# Fitting a minibinder to a barstar family protein

This site on a barstar family protein from Enterobacterales posed a problem of mixed chemistry. Tyrosines on a helix and a tryptophan in the adjoining loop offered broad rings to cover, while acidic and basic side chains lay close by. A binder had to bury the rings without stranding the charges away from water or a partner.

Target sequence: MIFKFYEKYPSLDISQVFCARIDPEIRLSSELLKSFYYLLWFPGYFGFNWDALNDCLCDLSWIDSKKIVIIHEKLPELLDGEKVIYLDILSHAVLSWQDDNALDFEVYFKQEDKQQIEELLTLAKRNEESKG

Starting minibinder, 76 residues: GKKYPIARNVGKDTKYFIEILKVVVDGKELEVDPEGNLVPFNFSTKEETEEIAKELAEEFKEHGIEVEAQVRENVQ

Predicted complex (target, then binder):
Amino acid sequence: MIFKFYEKYPSLDISQVFCARIDPEIRLSSELLKSFYYLLWFPGYFGFNWDALNDCLCDLSWIDSKKIVIIHEKLPELLDGEKVIYLDILSHAVLSWQDDNALDFEVYFKQEDKQQIEELLTLAKRNEESKG
Amino acid sequence: GKKYPIARNVGKDTKYFIEILKVVVDGKELEVDPEGNLVPFNFSTKEETEEIAKELAEEFKEHGIEVEAQVRENVQ
């Protein structure tokens, strides 16, 4: 599985791990994108859109850490289409870093959200494959 | 209350870092995570680190993100 699922909040060594917690009260994509901007110190050229988020999550060169963890206590209550886009971006970032030993990039969700997230990821993959 | 840094990954070579104490996004105060990471700003004097913090706060404000921050010395 690309994402990690927890029942109890993971115990992280904050001296070794850059941890960004996504606020469970987020309801808008604009709030989410702005949260990533300050949580991960995105560069000033960040465009506050999904493509920019994807580009920044695949770069992260301005963060001096060997491990970055994104933690969700709740899948943000975005529009359904936006949830699919967001999860696809996170999945792409995890996969892009798996081939690069320079950074461990992990994304956590709460176990109770696992089924919904898996369904949304299946929808994203089907849409990508049917584009042709 | 509970004031947590948003980001806290302070290496041994970091002399000063910026601690985020409060974050408001488009008028909504977001919870600052106690296990969050700090992004250290390398090896400036305290004055330079404070200037960087001010520039970042101004940049954040342009995008509707208001932060309360302080510069702290890394006393490893």
């Amino acid at each position: 599985m690309i994402f990690k699922f927890y029942e109890k909040y993971p115990s992280l060594d904050i001296s070794q791990v850059f941890c960004a917690r996504i606020d469970p009260e987020i309801r808008l994509s604009s709030e989410l994108l702005k949260s990533f901007y300050y949580l991960l110190w995105f560069p000033g050229y960040f465009g506050f859109n999904w493509d920019a988020l994807n580009d920044c999550l695949c770069d992260l060169s301005w963060i001096d850490s060997k491990k970055i963890v994104i933690i969700h206590e709740k899948l943000p209550e975005l529009l359904d289409g936006e949830k699919v886009i967001y999860l696809d971006i996170l999945s792409h970032a995890v996969l892009s870093w798996q081939d690069d030993n320079a950074l461990d990039f992990e994304v956590y969700f709460k176990q109770e959200d696992k089924q919904q997230i898996e369904e949304l990821l299946t929808l994203a993959k089907r849409n990508e494959e049917s584009k042709g | 209350g509970k004031k947590y840094p948003i980001a806290r990954n302070v290496g041994k070579d970091t002399k000063y870092f910026i601690e985020i104490l409060k974050v408001v996004v488009d008028g909504k105060e977001l919870e600052v995570d106690p296990e969050g990471n700090l992004v250290p700003f390398n090896f400036s004097t305290k004055e330079e680190t404070e200037e960087i913090a001010k520039e970042l706060a101004e940049e954040f404000k342009e995008h509707g993100i208001e932060v309360e921050a302080q510069v702290r010395e890394n006393v490893q």

All structures and binding outcomes here came from computed models of the complex, and none was measured. Every change was made in the binder, and each mutant was compared with the baseline, the best design up to that point.

## 1. Glu59Asn and Ile65Thr

Glu59Asn with Ile65Thr gave a large predicted loss. Helix residue Glu59 had hydrogen-bonded to target Tyr37, and strand residue Ile65 had rested against target Lys34, Tyr37 and Tyr38. The mutant could not be placed reliably, perhaps because the shorter polar side chains covered this patch poorly.

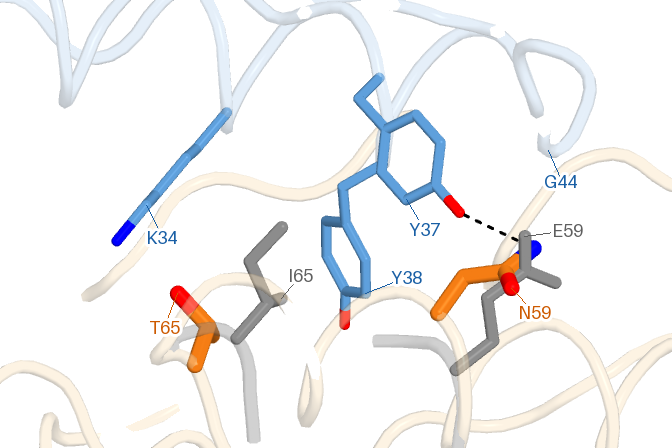
Ile65Thr and Glu59Asn, with old side chains gray, new ones orange, and target Lys34, Tyr37 and Tyr38 blue. Each close-up shows one of several predicted models, with close polar atoms joined by dashes; only those that persist from model to model count as bonds in the text.

## 2. Ile6Met and Ala7Leu

The loop changes Ile6Met and Ala7Leu left predicted binding about the same. Met6 reached target Trp62 and Asp64, and Leu7 made backbone hydrogen bonds to both, keeping target Trp41 while trading Phe18 for Ile63. Binder Asn9 lost its hydrogen bond to target Ser65. Neither change was kept.

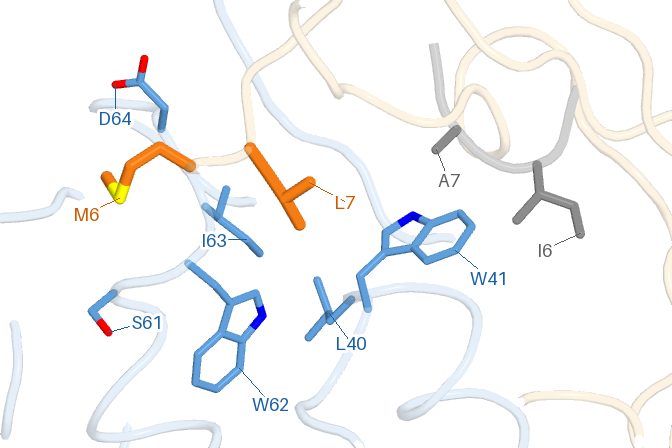
Ala7Leu and Ile6Met near target Trp41, Trp62, Ile63 and Asp64, with the old binder overlaid on the new pose.

## 3. Phe60Met

Predicted binding was weaker with Phe60Met. From the binder helix, the phenyl ring had contacted target Tyr37, Tyr38 and Trp41. Methionine yielded no dependable pose, suggesting that a flexible chain was a poor substitute for a flat ring among these aromatics.

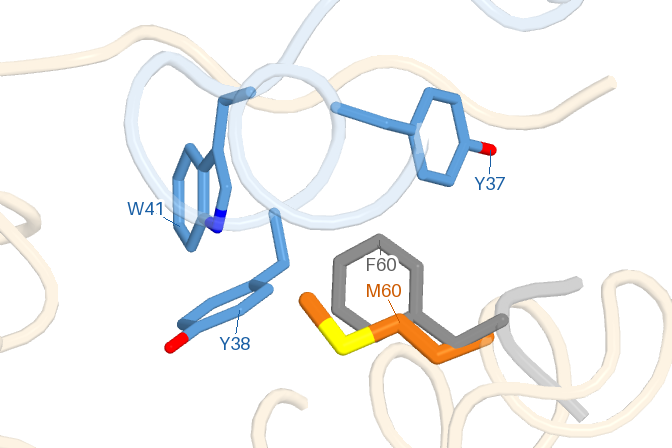
Phe60Met beside target Tyr37, Tyr38 and Trp41.

## 4. Ile18Met

Ile18Met was computed to be neutral, and the baseline stood. This strand position had lacked a steady partner, and methionine only grazed target Trp41. The bond from binder Asn9 to target Ser65 disappeared again.

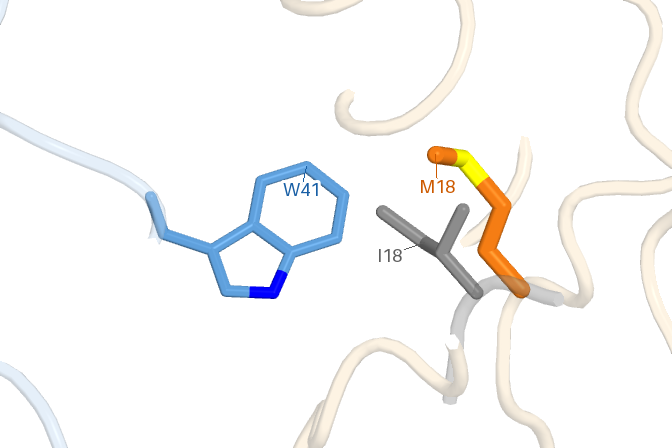
Ile18Met beside target Trp41.

## 5. Arg8Val, Lys28Ser and Glu59Val

Together, Arg8Val, Lys28Ser and Glu59Val were computed to be strongly unfavorable. Arg8 had made no lasting contact, but loop residue Lys28 had formed a salt bridge with target Glu31 and a hydrogen bond to the target Glu25 backbone. Serine lacked that charge, and Val59 could not hydrogen-bond to target Tyr37. With no reliable pose, the blame could not be divided.

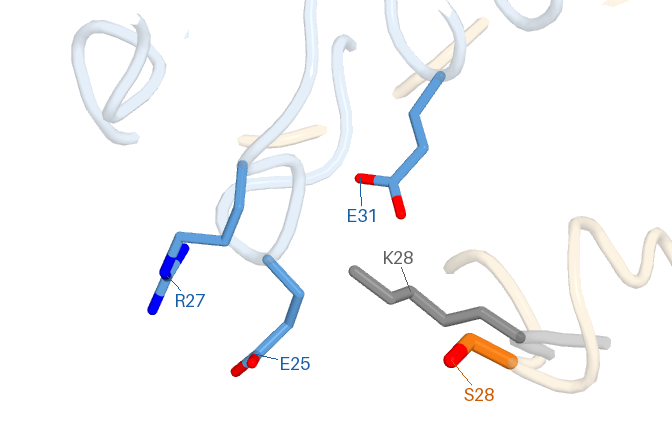
Lys28Ser near target Glu25 and Glu31, with the mutant overlaid on the earlier pose.

## 6. Ile6Phe

Ile6Phe made no appreciable difference to predicted binding and was dropped. The ring reached target Trp41, where isoleucine had held no steady contact, while binder Asn9 let go of target Ser65.

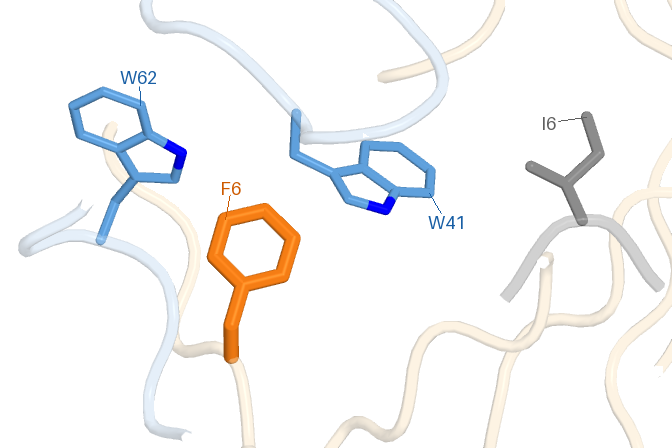
Ile6Phe near target Trp41 and Trp62, with the old binder overlaid on the new pose.

## 7. Ile6Glu, Leu38Asn and Phe60Arg

The predicted effect of Ile6Glu, Leu38Asn and Phe60Arg was negative. Of the original residues, only Phe60 had consistently touched the target. Putting a charge among the target's rings was a plausible cause, but the pose was uncertain and the two loop changes may have contributed.

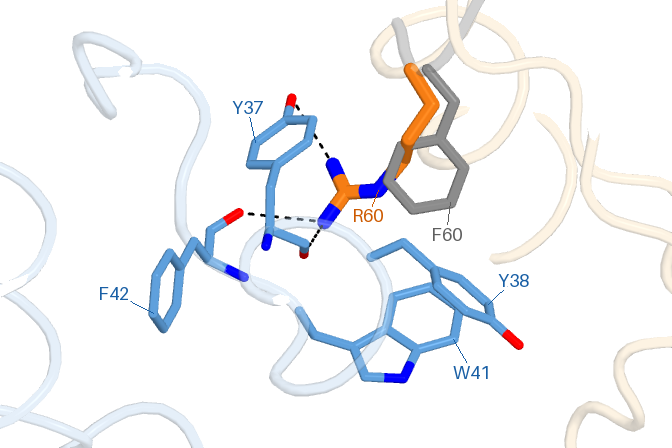
Phe60Arg beside target Tyr37, Tyr38 and Trp41.

## 8. Ala7Gly and Glu59Tyr

With Ala7Gly and Glu59Tyr, predicted binding was far weaker. Glycine removed the methyl group of a residue lying against target Phe18 and Trp41, and tyrosine replaced the carboxylate bonded to target Tyr37. A looser loop or a crowded helix face might explain why no convincing complex emerged.

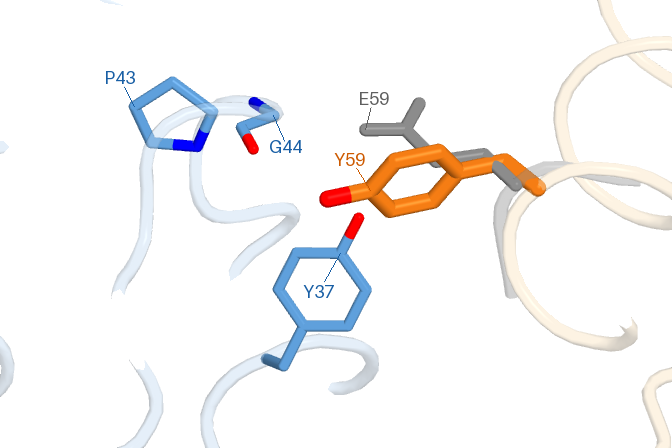
Glu59Tyr near target Tyr37, Pro43 and Gly44, with the mutant overlaid on the earlier pose.

## 9. Glu31Asp

Glu31Asp brought neither a predicted gain nor a loss, so glutamate stayed. The shorter loop residue stopped packing against target Arg21 but retained the salt bridge to it and the backbone hydrogen bond to target Asp23. Those polar links apparently sufficed, even though binder Asn9 lost its bond to target Ser65.

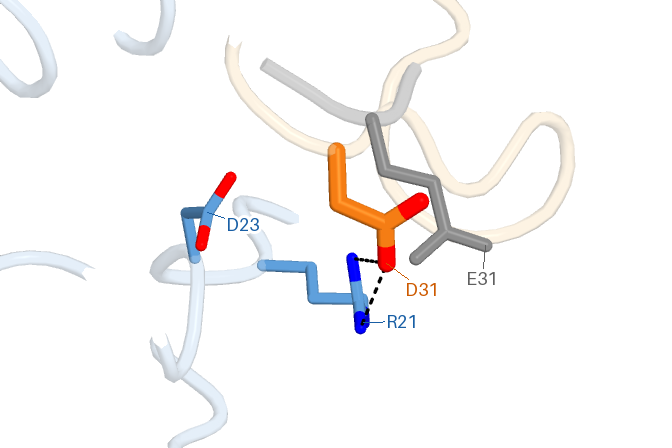
Binder Glu31Asp beside target Arg21 and Asp23.

## 10. Ile18Tyr, Ile20Leu and Ile65Gln

The strand changes Ile18Tyr, Ile20Leu and Ile65Gln had a strongly negative predicted effect. Only Ile65 had been steadily engaged, against target Lys34, Tyr37 and Tyr38. A polar amide probably suited that surface badly, although three changes and an unresolved pose left the cause open.

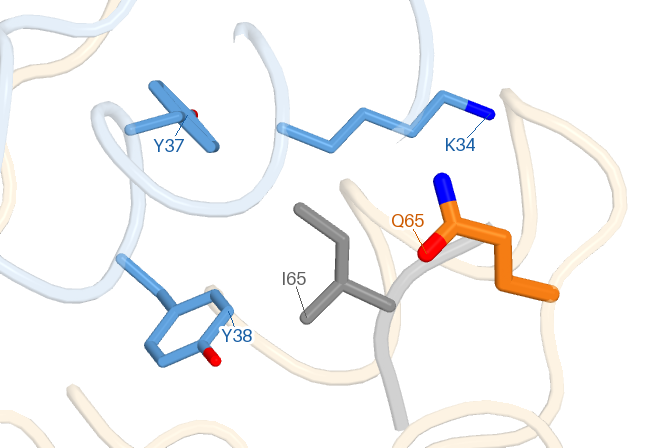
Ile65Gln near target Lys34, Tyr37 and Tyr38, with the mutant overlaid on the earlier pose.

## 11. Asn37Glu and Ile65Val

Asn37Glu plus Ile65Val was computed to be unfavorable. Loop residue Asn37 had no regular partner, and valine preserved the hydrophobic character of Ile65 with one carbon fewer. No trustworthy pose resulted, so either reduced reach toward the target helix or the added charge could have been responsible.

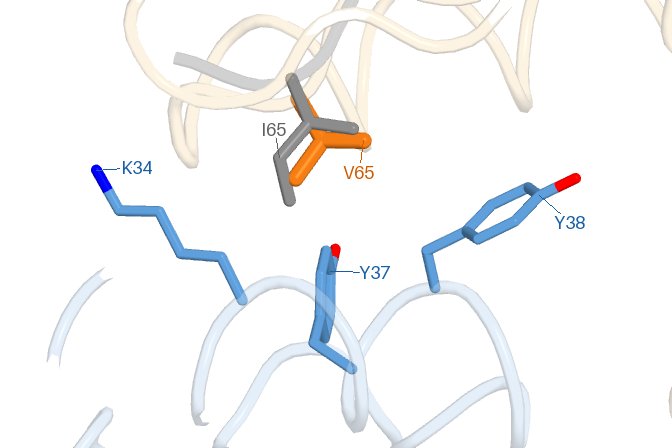
Ile65Val beside target Lys34, Tyr37 and Tyr38.

## 12. Asn9Glu, Lys28Arg and Phe60Trp

Asn9Glu, Lys28Arg and Phe60Trp produced a predicted gain, and all three entered the baseline. Trp60 offered a larger ring to the same target residues, Tyr37, Tyr38 and Trp41. Arg28 kept only the salt bridge to target Glu31, which binder Val25 now also touched. Glu9 lay against target Ser15 instead of bonding to Ser65. Broader aromatic cover may have helped, but this mutant did not isolate it.

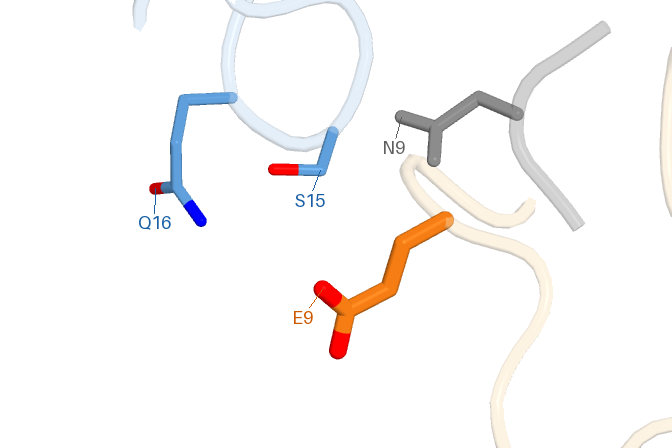
Asn9Glu near target Ser15 and Gln16, with the old binder overlaid on the new pose.

## 13. Trp60Met

Trp60Met weakened predicted binding. Methionine still met target Tyr37 and Tyr38, but it lost Trp41 and the binder shifted. As with Phe60Met, the position seemed to prefer a ring.

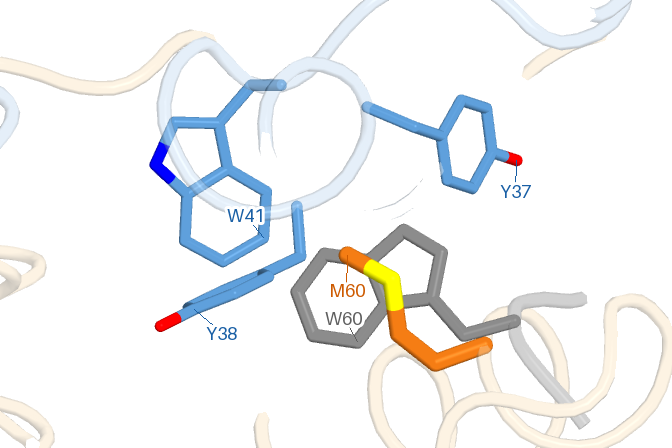
Trp60Met beside target Tyr37, Tyr38 and Trp41.

## 14. Glu9Asn and Val25Ile

With Glu9Asn and Val25Ile, predicted binding was stronger, and this mutant became the baseline. The restored Asn9 lay along target Ser15, Gln16 and Val17, hydrogen-bonding to the Val17 backbone and to Ser65. Strand residue Ile25 brought more bulk to valine's partners, target Glu31 and Lys34. Binder Ile6 also gained target Trp62 and Asp64, and binder Ala7 gained target Phe18. Either change could have supplied the benefit.

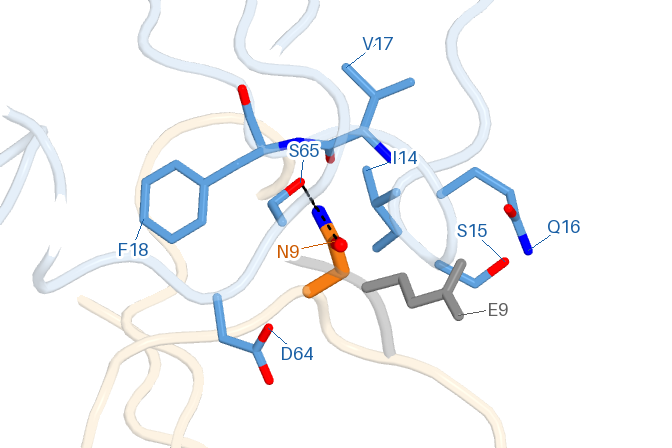
Glu9Asn near target Ser15, Gln16, Val17 and Ser65, with the old binder overlaid on the new pose.

## 15. Lys2Arg and Trp60Met

Lys2Arg with Trp60Met led to a predicted loss. Loop position 2 stayed disengaged. Met60 touched target Tyr37, Tyr38 and Trp41, whereas this baseline's Trp60 touched only the tyrosines, so reaching Trp41 was evidently not enough. Binder Ala7 lost target Phe18 and Trp41, and binder Asp33 lost its salt bridge to target Arg21. New links from binder Ile20 to target Trp41 and from binder Arg28 to target Asp23 apparently did not compensate.

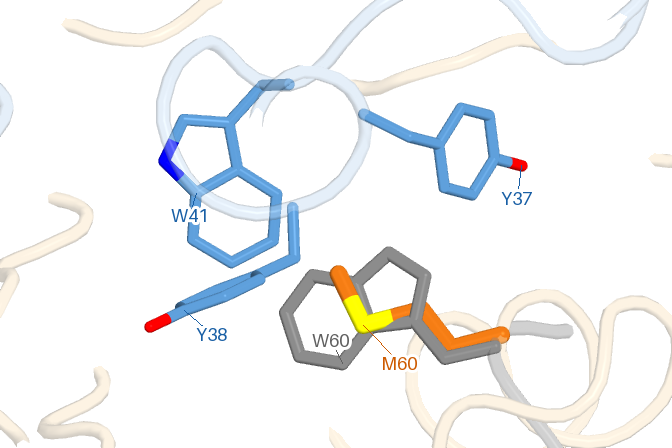
Trp60Met with target Tyr37, Tyr38 and Trp41.

## 16. Ala7Tyr and Val23Asp

Ala7Tyr and Val23Asp were computed to be highly unfavorable. Ala7 had nestled against target Phe18 and Trp41, its backbone bonded to target Trp62 and Asp64, while strand residue Val23 had covered target Tyr38. The mutant had no well-defined pose; crowding by tyrosine and burial of aspartate were both plausible reasons.

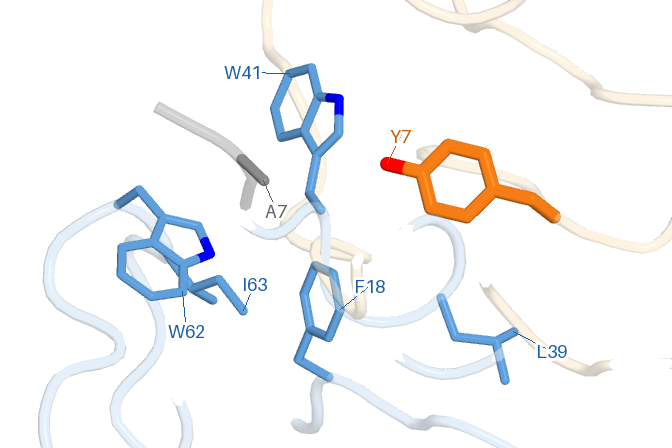
Ala7Tyr near target Phe18, Trp41 and Trp62, with the mutant overlaid on the earlier pose.

## 17. Val39Ser

The predicted effect of Val39Ser was positive, and it was carried forward. Both loop side chains touched target Trp41, so the local contact did not explain the result. The binder shifted, bringing its Ile18 and Ile20 onto target Trp41 and its Ile25 onto target Tyr38, while its Ile6 left target Trp62, Ile63 and Asp64. The smaller serine may have let the strand settle against the rings.

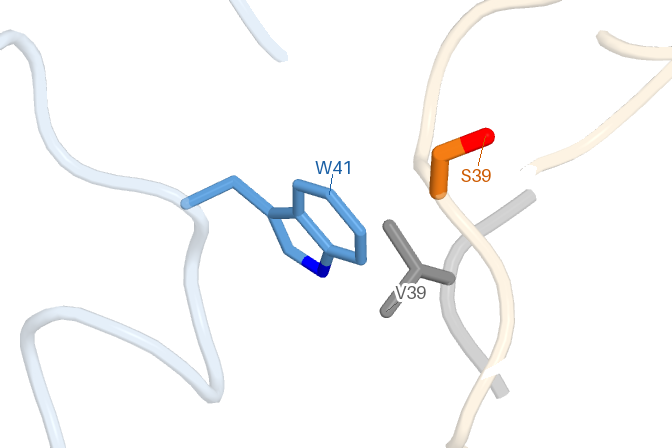
Val39Ser beside target Trp41.

## 18. Glu35Pro

Predicted binding was weaker after Glu35Pro. In this loop, proline kept target Ile14 and added Phe18 and Cys19. Binder Gly36 gained backbone hydrogen bonds to target Cys19 and Trp41, and binder Asp33 formed a salt bridge with target Arg21. These additions did not account for the outcome, though proline might have strained the loop.

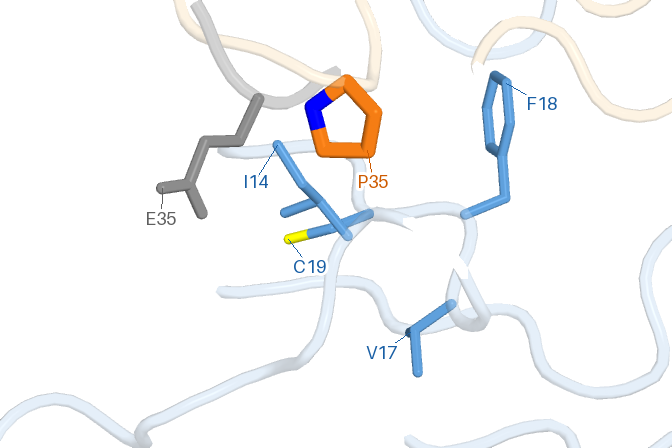
Glu35Pro near target Ile14, Phe18 and Cys19, with the old binder overlaid on the new pose.

## 19. Arg28Lys

Arg28Lys gave a predicted loss. Arginine had bridged target Asp23 and Glu31 while leaning on Glu25. Lysine bonded to the target Glu25 backbone but paired only with Glu31, and binder Asp33 stopped packing against target Arg21. The broad guanidinium group seemed better able to span two acids.

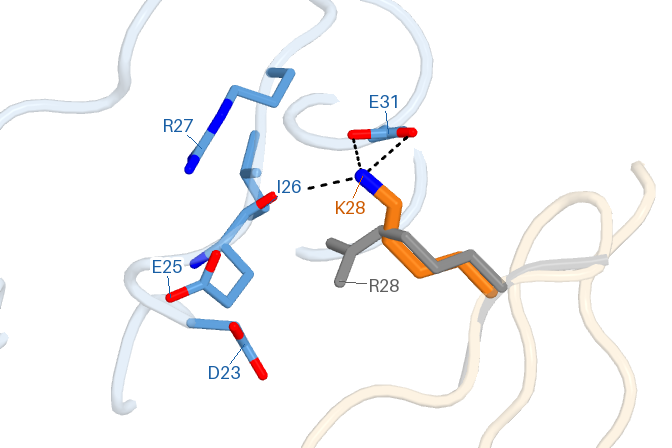
Arg28Lys beside target Asp23, Glu25 and Glu31.

## The final design and what the target wants

The best design was mutant 17, carrying Val25Ile, Lys28Arg, Val39Ser and Phe60Trp. Its interface was modeled with confidence, and its predicted binding was far stronger than that of the starting design.

Final sequence: GKKYPIARNVGKDTKYFIEILKVVIDGRELEVDPEGNLSPFNFSTKEETEEIAKELAEEWKEHGIEVEAQVRENVQ

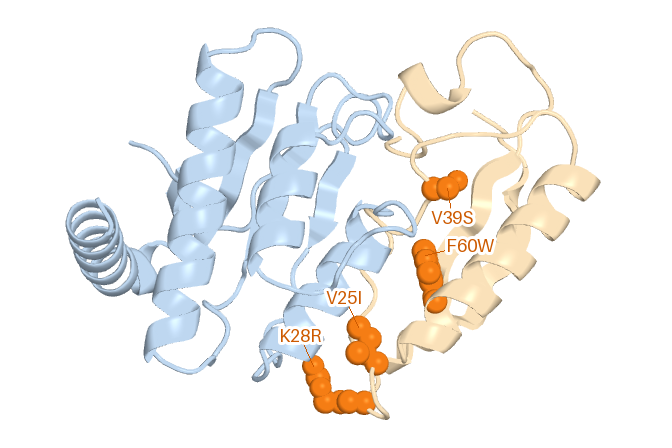
The final complex, with the target pale blue, the binder pale orange and side chains that differ from the start as orange spheres.

The predictions favored hydrophobic cover over target Tyr37, Tyr38 and Trp41. On the binder, that meant an aromatic ring at position 60, supported by aliphatic side chains at 18, 20, 23, 25 and 65, with serine preferred over valine at 39. Around this core they favored complementary charges: binder Arg28 with target Asp23 and Glu31, and either acid at binder position 31 with target Arg21. Binder Asp26 also paired with target Lys34, though it was never varied.

The clearest things to avoid in the models were methionine at binder position 60, lysine at 28 and proline at 35. Every mutant that replaced binder Val23, Glu59 or Ile65 also showed a predicted loss, always alongside other changes, so keeping them was the cautious reading. Extra contacts from larger side chains at binder positions 6 and 7 brought no predicted gain.